Client: The target is a GNAT family N-acetyltransferase from Streptomycetaceae: MDYKIGTARPEDWARLRELRLDALRDPVARVAFIETYEDGLERSEESWRRRATPITEGGASTTVFAADADGSWVAMLALLDETADGTVPPQLHIVGVYTRPEYRGTGLAEELFRTAVNWAWDNTGAERVRLWVHGDNPRARAFYARLGFTPTGQTMAFPPRPDETEYELAMERPQS

The starting minibinder is: MSELDREGFAAQRRLSAAAGGDYSAVKKILIAIGRSEDDREMTFTLADGTRITVPADDVRALRHIVRKYYWKRLLW

The predicted pose of the binder on its target:
């Protein structure tokens, strides 16, 4: 399967919106998201353009995506800018991970994450990249371990089902 | 993990249980707490009329974990 990986610009807002709405109504993926499909439908074009605006142009997050030969987005994740928070090391925070079913198990997700992590090191002062993984997801845990993410020791209740736990994983900036 | 972190996560479990799986309500409550500047008790009414009261100590602990761990994720 042919695809290319890039970072979103405000002009990509409609393609970002399309894939995000599909993720929010995917019965497997949507259980991990705080935002609902109805929330996504209510967002204005201006709001989607703001989400698509990268950190390097003053945005709150950078979206990394994969697109097929037709330019349709088939996977994405967002890097939230947490480099100015006073209580933690400067870091970026991965959210909104989604890959269309036909691209799962193809190596695309690994390439997407490696591109995102390299982007973080090349374009921000982040000392680490972090994410939350649901405790009952051993495939995702194994995937993140292969990429070099390790547990930080922090956990939290999963808000939709509070007797379930999310685990914080992080990857440290390589020393040079 | 700090004691305040542990208190905050325990408060999160109480809040989420009180909301009965109303995920949108939990999000709105956490955002309101993250914006709060004092530790006063806060009360919220859900769409079905259910009232949720968050005690002052829980407001303080929740604000701490929301700002430290969740803030940009919640607003995104």
């Amino acid at each position: 399967m042919d695809y290319k990986i890039g970072t979103a610009r405000p002009e990509d807002w409609a393609r970002l919106r399309e894939l995000r709405l599909d993720a929010l109504r995917d019965p497997v993926a949507r259980v991990a998201f705080i935002e609902t499909y109805e929330d996504g439908l209510e967002r204005s074009e201006e709001s989607w353009r703001r989400r698509a605006t990268p950190i390097t142009e003053g945005g709150a997050s950078t979206t990394v995506f994969a697109a097929d030969a037709d330019g349709s987005w088939v996977a994405m994740l967002a890097l939230l800018d947490e480099t100015a928070d006073g209580t933690v090391p400067p870091q970026l925070h991965i959210v909104g991970v989604y890959t269309r079913p036909e691209y799962r198990g193809t190596g695309l997700a690994e390439e997407l994450f490696r591109t995102a992590v390299n982007w973080a090191w090349d374009n921000t002062g982040a000392e680490r990249v972090r994410l939350w993984v649901h405790g009952d997801n051993p495939r995702a845990r194994a995937f993140y371990a292969r990429l070099g993410f390790t547990p930080t020791g922090q956990t939290m209740a999963f808000p939709p089902r509070p007797d379930e736990t999310e685990y914080e994983l992080a990857m440290e900036r390589p020393q040079s | 993990m700090s004691e305040l972190d542990r208190e905050g996560f325990a408060a999160q479990r109480r809040l989420s249980a009180a909301a009965g799986g109303d995920y949108s309500a939990v999000k709105k409550i956490l955002i309101a707490i993250g914006r709060s500047e004092d530790d006063r008790e806060m009360t919220f009414t859900l769409a079905d009329g259910t009232r949720i009261t968050v005690p002052a100590d829980d407001v303080r602990a929740l604000r701490h974990i929301v700002r430290k761990y969740y803030w940009k994720r919640l607003l995104w």

Consultant: Every structure and outcome here is a computed prediction, with no binding measurements behind it.

Client: What does leucine in place of the binder's Ala17 do?

Consultant: Ala17, in the first helix, has no stable contact with the target. Predicted binding is about the same, so the starting design remains the current lead. Leucine reaches target Pro162, apparently to little benefit.

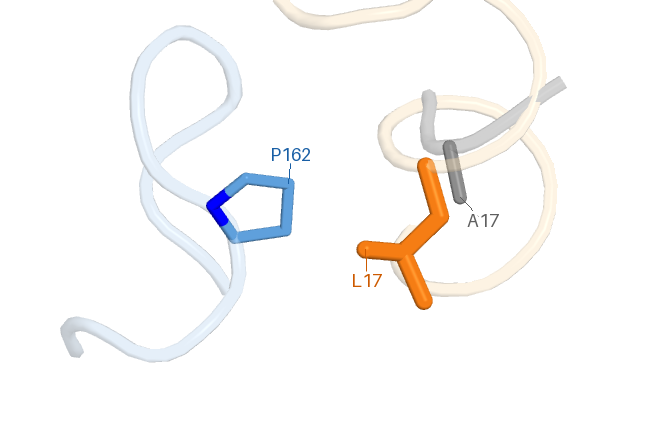
Leucine in place of binder Ala17 beside target Pro162, with the old side chain gray, the new one orange and the target blue. Here and below, any dashes link polar atoms that lie close in one sampled model; only those that persist from model to model count as bonds in the text.

Client: And tyrosine in place of Arg73?

Consultant: This fourth-helix arginine lies against target Ile34 and His93 and forms a salt bridge with Glu166. The mutant is predicted to bind worse. Tyrosine meets target Ile34, Val95 and Met156, but a neutral ring probably cannot make up for the lost charge pair.

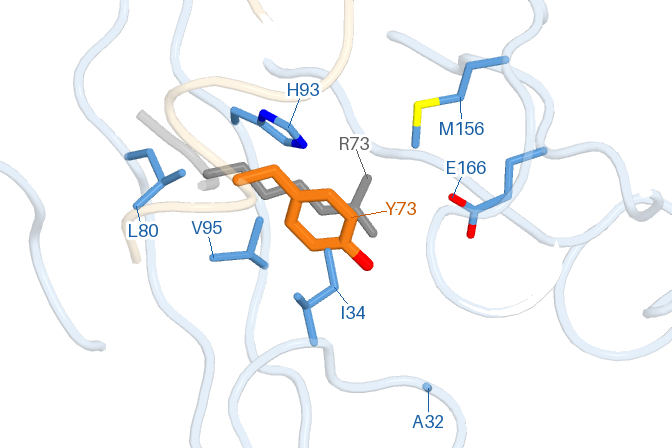
Tyrosine in place of binder Arg73, with target Ile34, His93, Val95, Met156 and Glu166.

Client: What about serine in place of Gln12?

Consultant: From the first helix, Gln12 only grazes target Ala157 and Pro159. Predicted affinity is lower. Serine brushes target Pro159 and Pro162, and such faint contacts don't explain the drop.

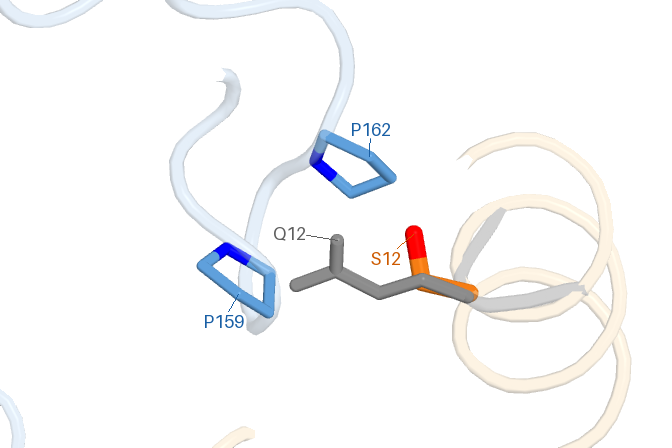
Serine in place of binder Gln12 near target Pro159 and Pro162, with the old binder overlaid on the new pose.

Client: Isoleucine in place of Lys72?

Consultant: Lys72, in the fourth helix, hydrogen-bonds to the backbone of target Asp81 and pairs with Asp85. This mutant scores below the current lead. Its placement on the target is uncertain, though an isoleucine side chain can make neither polar interaction, which may be the cost.

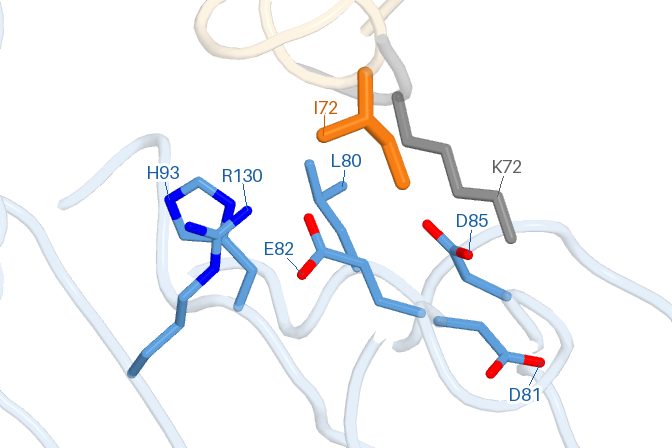
Isoleucine in place of binder Lys72, with target Leu80, Asp81, Glu82 and Asp85.

Client: How does glutamine in place of Leu74 fare?

Consultant: Leu74, also in the fourth helix, rests on target Ile34. Predicted binding is weaker. Glutamine still touches Ile34, but binder Tyr23 no longer packs there, and binder Lys27 loses its salt bridge to target Asp39. A polar amide is probably a poorer partner for the greasy isoleucine.

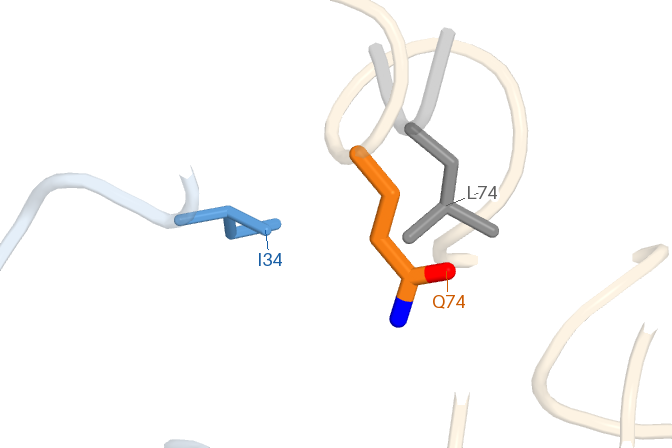
Glutamine in place of binder Leu74, beside target Ile34.

Client: And glutamate in place of Leu74?

Consultant: That replaces the same hydrophobic neighbor of target Ile34. The mutant is expected to be a weaker binder. No reliable bound arrangement emerges, so its contacts are unknown, but both results suggest this position prefers a nonpolar side chain.

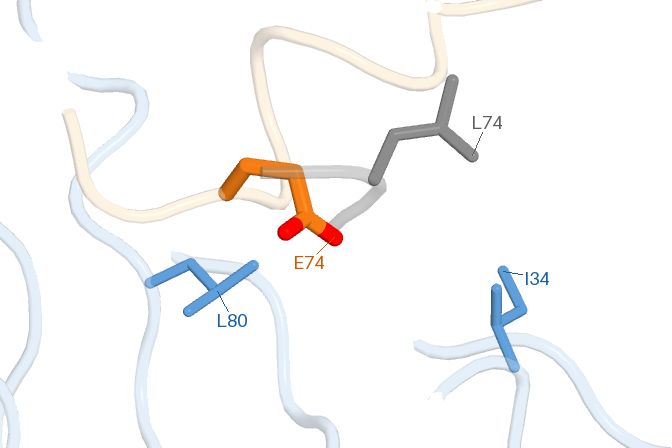
Glutamate in place of binder Leu74, overlaid on the earlier pose near target Ile34 and Leu80.

Client: What happens with proline in place of Glu37?

Consultant: Glu37 sits in a binder loop without any lasting target contact. Predicted affinity is much higher, and this mutant becomes the current lead. Proline doesn't engage the target either. Elsewhere, binder Phe9 gains target Ala157, binder Tyr23 gains target Thr36, and binder Lys27 moves its packing from target Ile34 to Asp39. Proline restricts the backbone and may steady the loop, but that is an inference.

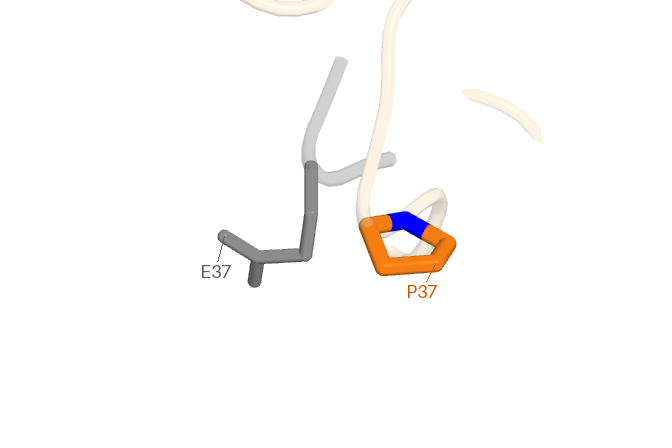
Proline in place of binder Glu37, with no target residue close enough to draw.

Client: Leucine in place of Lys27?

Consultant: In the current lead, this second-helix lysine leans on target Asp39 and forms a salt bridge with it. The mutant is predicted to bind far worse. Leucine instead contacts target Ile34, Pro159 and Pro160, while binder Tyr23 lets go of target Ile34 and Thr36. The added hydrophobic contact seems a poor trade for the charge pair.

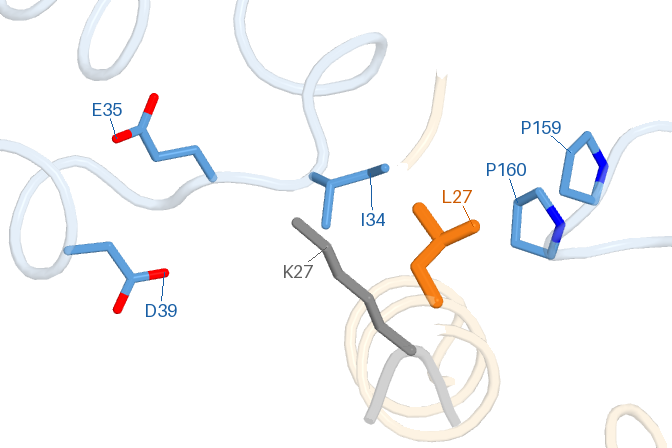
Leucine in place of binder Lys27, with target Ile34, Asp39, Pro159 and Pro160.

Client: And glycine in place of Lys27?

Consultant: This removes the side chain that pairs with target Asp39. Predicted binding is much weaker. Glycine only skims target Ile34, and binder Lys28 takes over the salt bridge. The charge may need to come from position 27, and glycine may also loosen the helix.

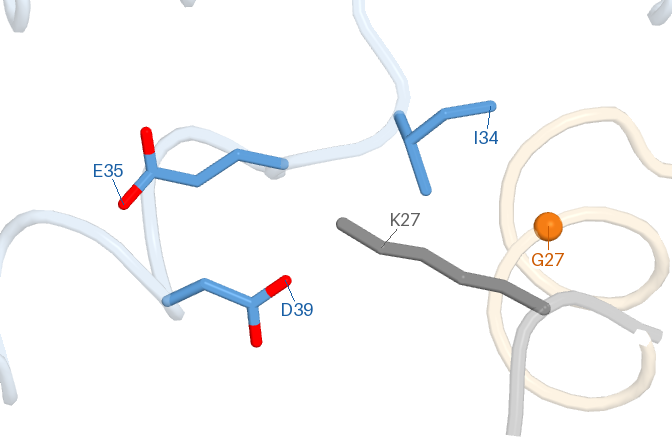
Glycine in place of binder Lys27, with target Ile34, Glu35 and Asp39.

Client: What about isoleucine in place of Tyr23?

Consultant: Tyr23, in the second helix, hydrogen-bonds to the backbone of target Ile34 and nestles among Ile34, Thr36, Pro159 and Pro160. The mutant scores far below the current lead. Isoleucine touches target Pro160 and Arg161 instead. Shorter and lacking a hydroxyl, it probably cannot span both stretches of the target.

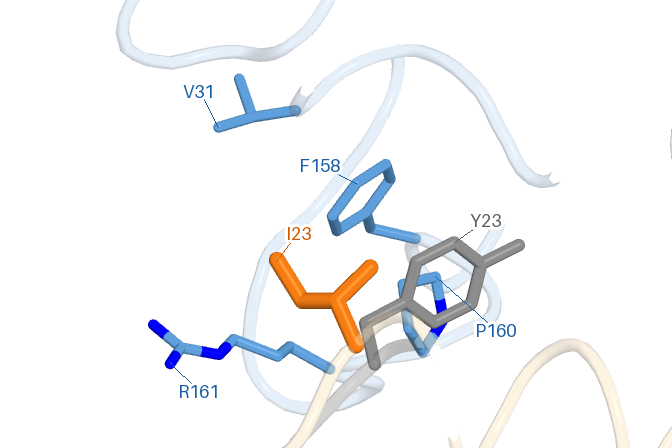
Isoleucine in place of binder Tyr23 near target Pro160 and Arg161, with the old binder overlaid on the new pose.

Client: Lysine in place of Trp76?

Consultant: The binder's terminal tryptophan sits among target Arg20, Arg51, Ala78, Leu80, Val95 and Gly96. It hydrogen-bonds to target Ser61 and, through its own backbone, to Arg43 and Arg51. Predicted affinity is far lower. Lysine finds no lasting contact, likely because a flexible, positive chain fills this arginine-lined pocket poorly.

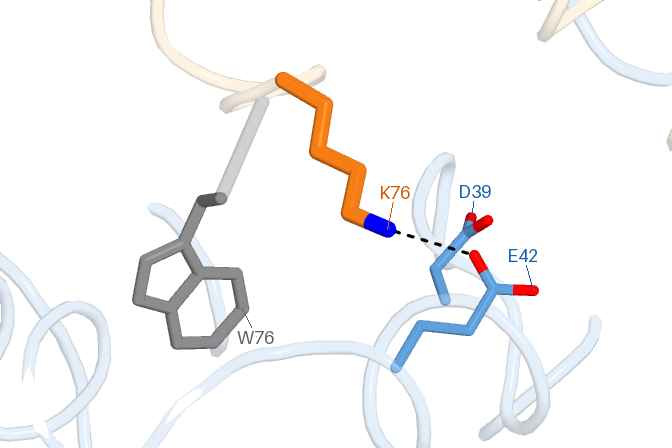
Lysine in place of binder Trp76 near target Asp39 and Glu42, with the old binder overlaid on the new pose.

Client: How about methionine in place of Tyr70?

Consultant: Tyr70, in a binder loop, lies against target Met156 and Pro159. This mutant is expected to be a much weaker binder. Methionine hardly reaches Met156 and loses Pro159, suggesting that the broad ring is needed to cover this target loop.

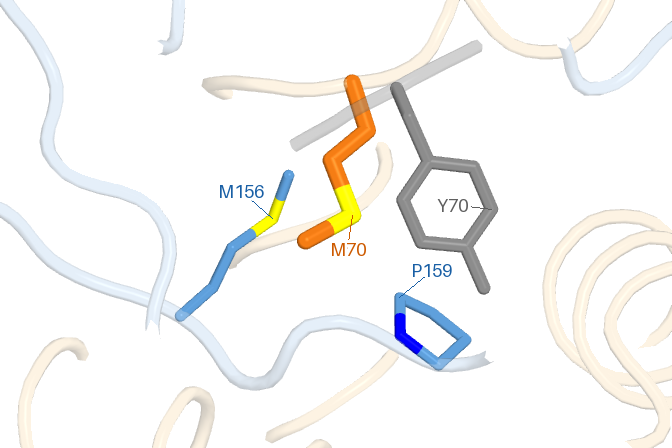
Methionine in place of binder Tyr70, with target Met156 and Pro159.

Client: Phenylalanine in place of Ser24?

Consultant: Ser24, in the second helix, makes only glancing contact with target Glu38. Predicted binding is far weaker. Phenylalanine settles on target Arg30 and Val31, but the binder shifts, and its Phe9 leaves target Met156 and Ala157. Accommodating the bulky ring seems to disturb contacts elsewhere.

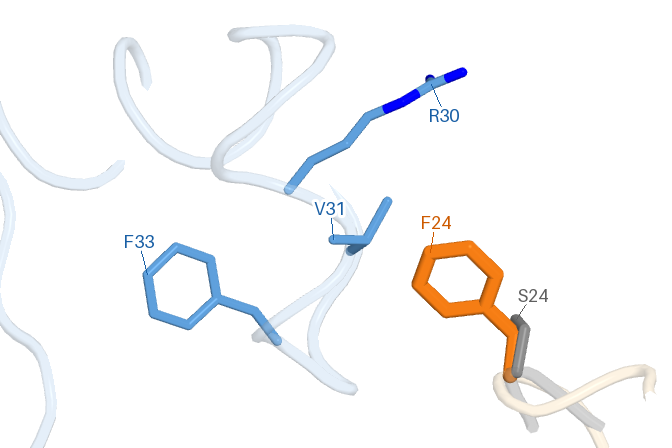
Phenylalanine in place of binder Ser24 near target Arg30, Val31 and Phe33, with the old binder overlaid on the new pose.

Client: What does histidine in place of Arg73 do?

Consultant: In the current lead, Arg73 contacts target Ile34, His93 and Val95, hydrogen-bonds to the Ala32 backbone and pairs with Glu166. The mutant is predicted to bind much worse. Histidine touches target Ile34 and Trp132 and hydrogen-bonds to His93. Like tyrosine, it forms no salt bridge, so arginine's reach and charge probably both matter.

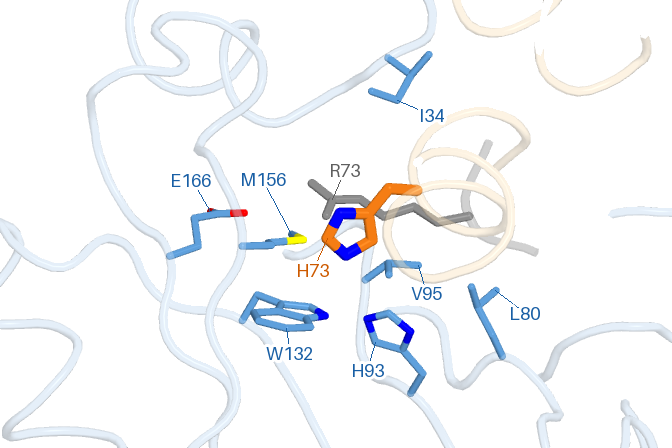
Histidine in place of binder Arg73, with target Ile34, His93, Trp132 and Glu166.

Client: Threonine in place of Pro55?

Consultant: Pro55 is a binder loop residue with no persistent target contact. The mutant scores above the current lead and replaces it, keeping Pro37. Threonine also stays off the interface, while binder Tyr23 and Lys27 stop packing against target Thr36 and Asp39, respectively. The contacts don't explain the gain.

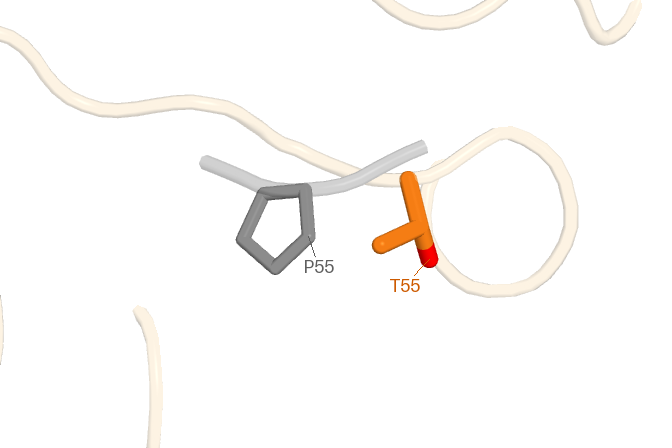
Threonine in place of binder Pro55, with no target residue close enough to draw.

Client: And lysine in place of Arg63?

Consultant: Arg63, in the third helix, has no regular partner on the target. Predicted affinity is essentially unchanged, so the current lead stands. Lysine finds no partner either, as might be expected of a conservative swap outside the interface.

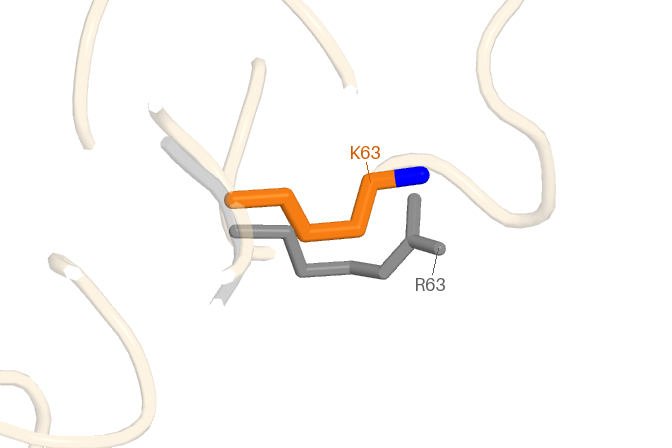
Lysine in place of binder Arg63, with no target residue close enough to draw.

Client: Which design comes out best overall?

Consultant: The one with proline in place of Glu37 and threonine in place of Pro55. It is predicted to bind far better than the start, with a confidently modelled interface. Its sequence is: MSELDREGFAAQRRLSAAAGGDYSAVKKILIAIGRSPDDREMTFTLADGTRITVTADDVRALRHIVRKYYWKRLLW

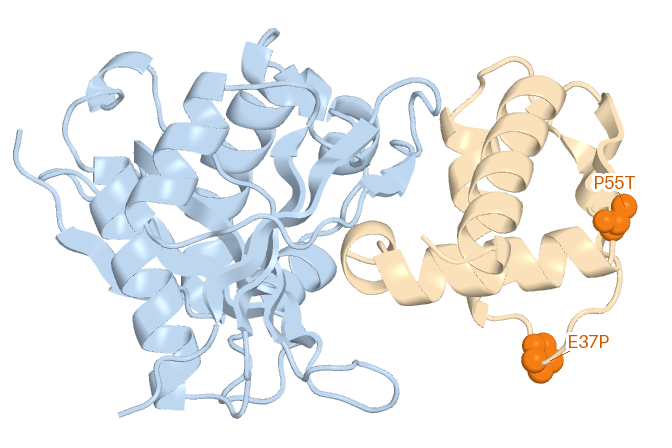
The whole final complex, with the target pale blue, the binder pale orange, and binder Pro37 and Thr55 as orange spheres.

Client: So what does this target want from a binder?

Consultant: The predictions favor aromatic anchors: binder Trp76 in the pocket around target Leu80 and Val95, binder Tyr23 spanning target Ile34 and Pro160, and binder Tyr70 over target Met156 and Pro159. They favor long, positive side chains too, with binder Lys27 facing target Asp39, binder Arg73 facing target Glu166, and binder Lys72 at the backbone of target Asp81. Binder position 74 suits a nonpolar residue against target Ile34, and position 12 does better with glutamine than serine. Binder Phe9 and Tyr69 also cover target Met156, though no mutant tests them.

The predictions argue against removing those rings or charges, making position 74 polar, or putting a bulky ring at position 24. They favor keeping the contact residues and exploring binder loops away from the interface, where the gains in predicted binding arise.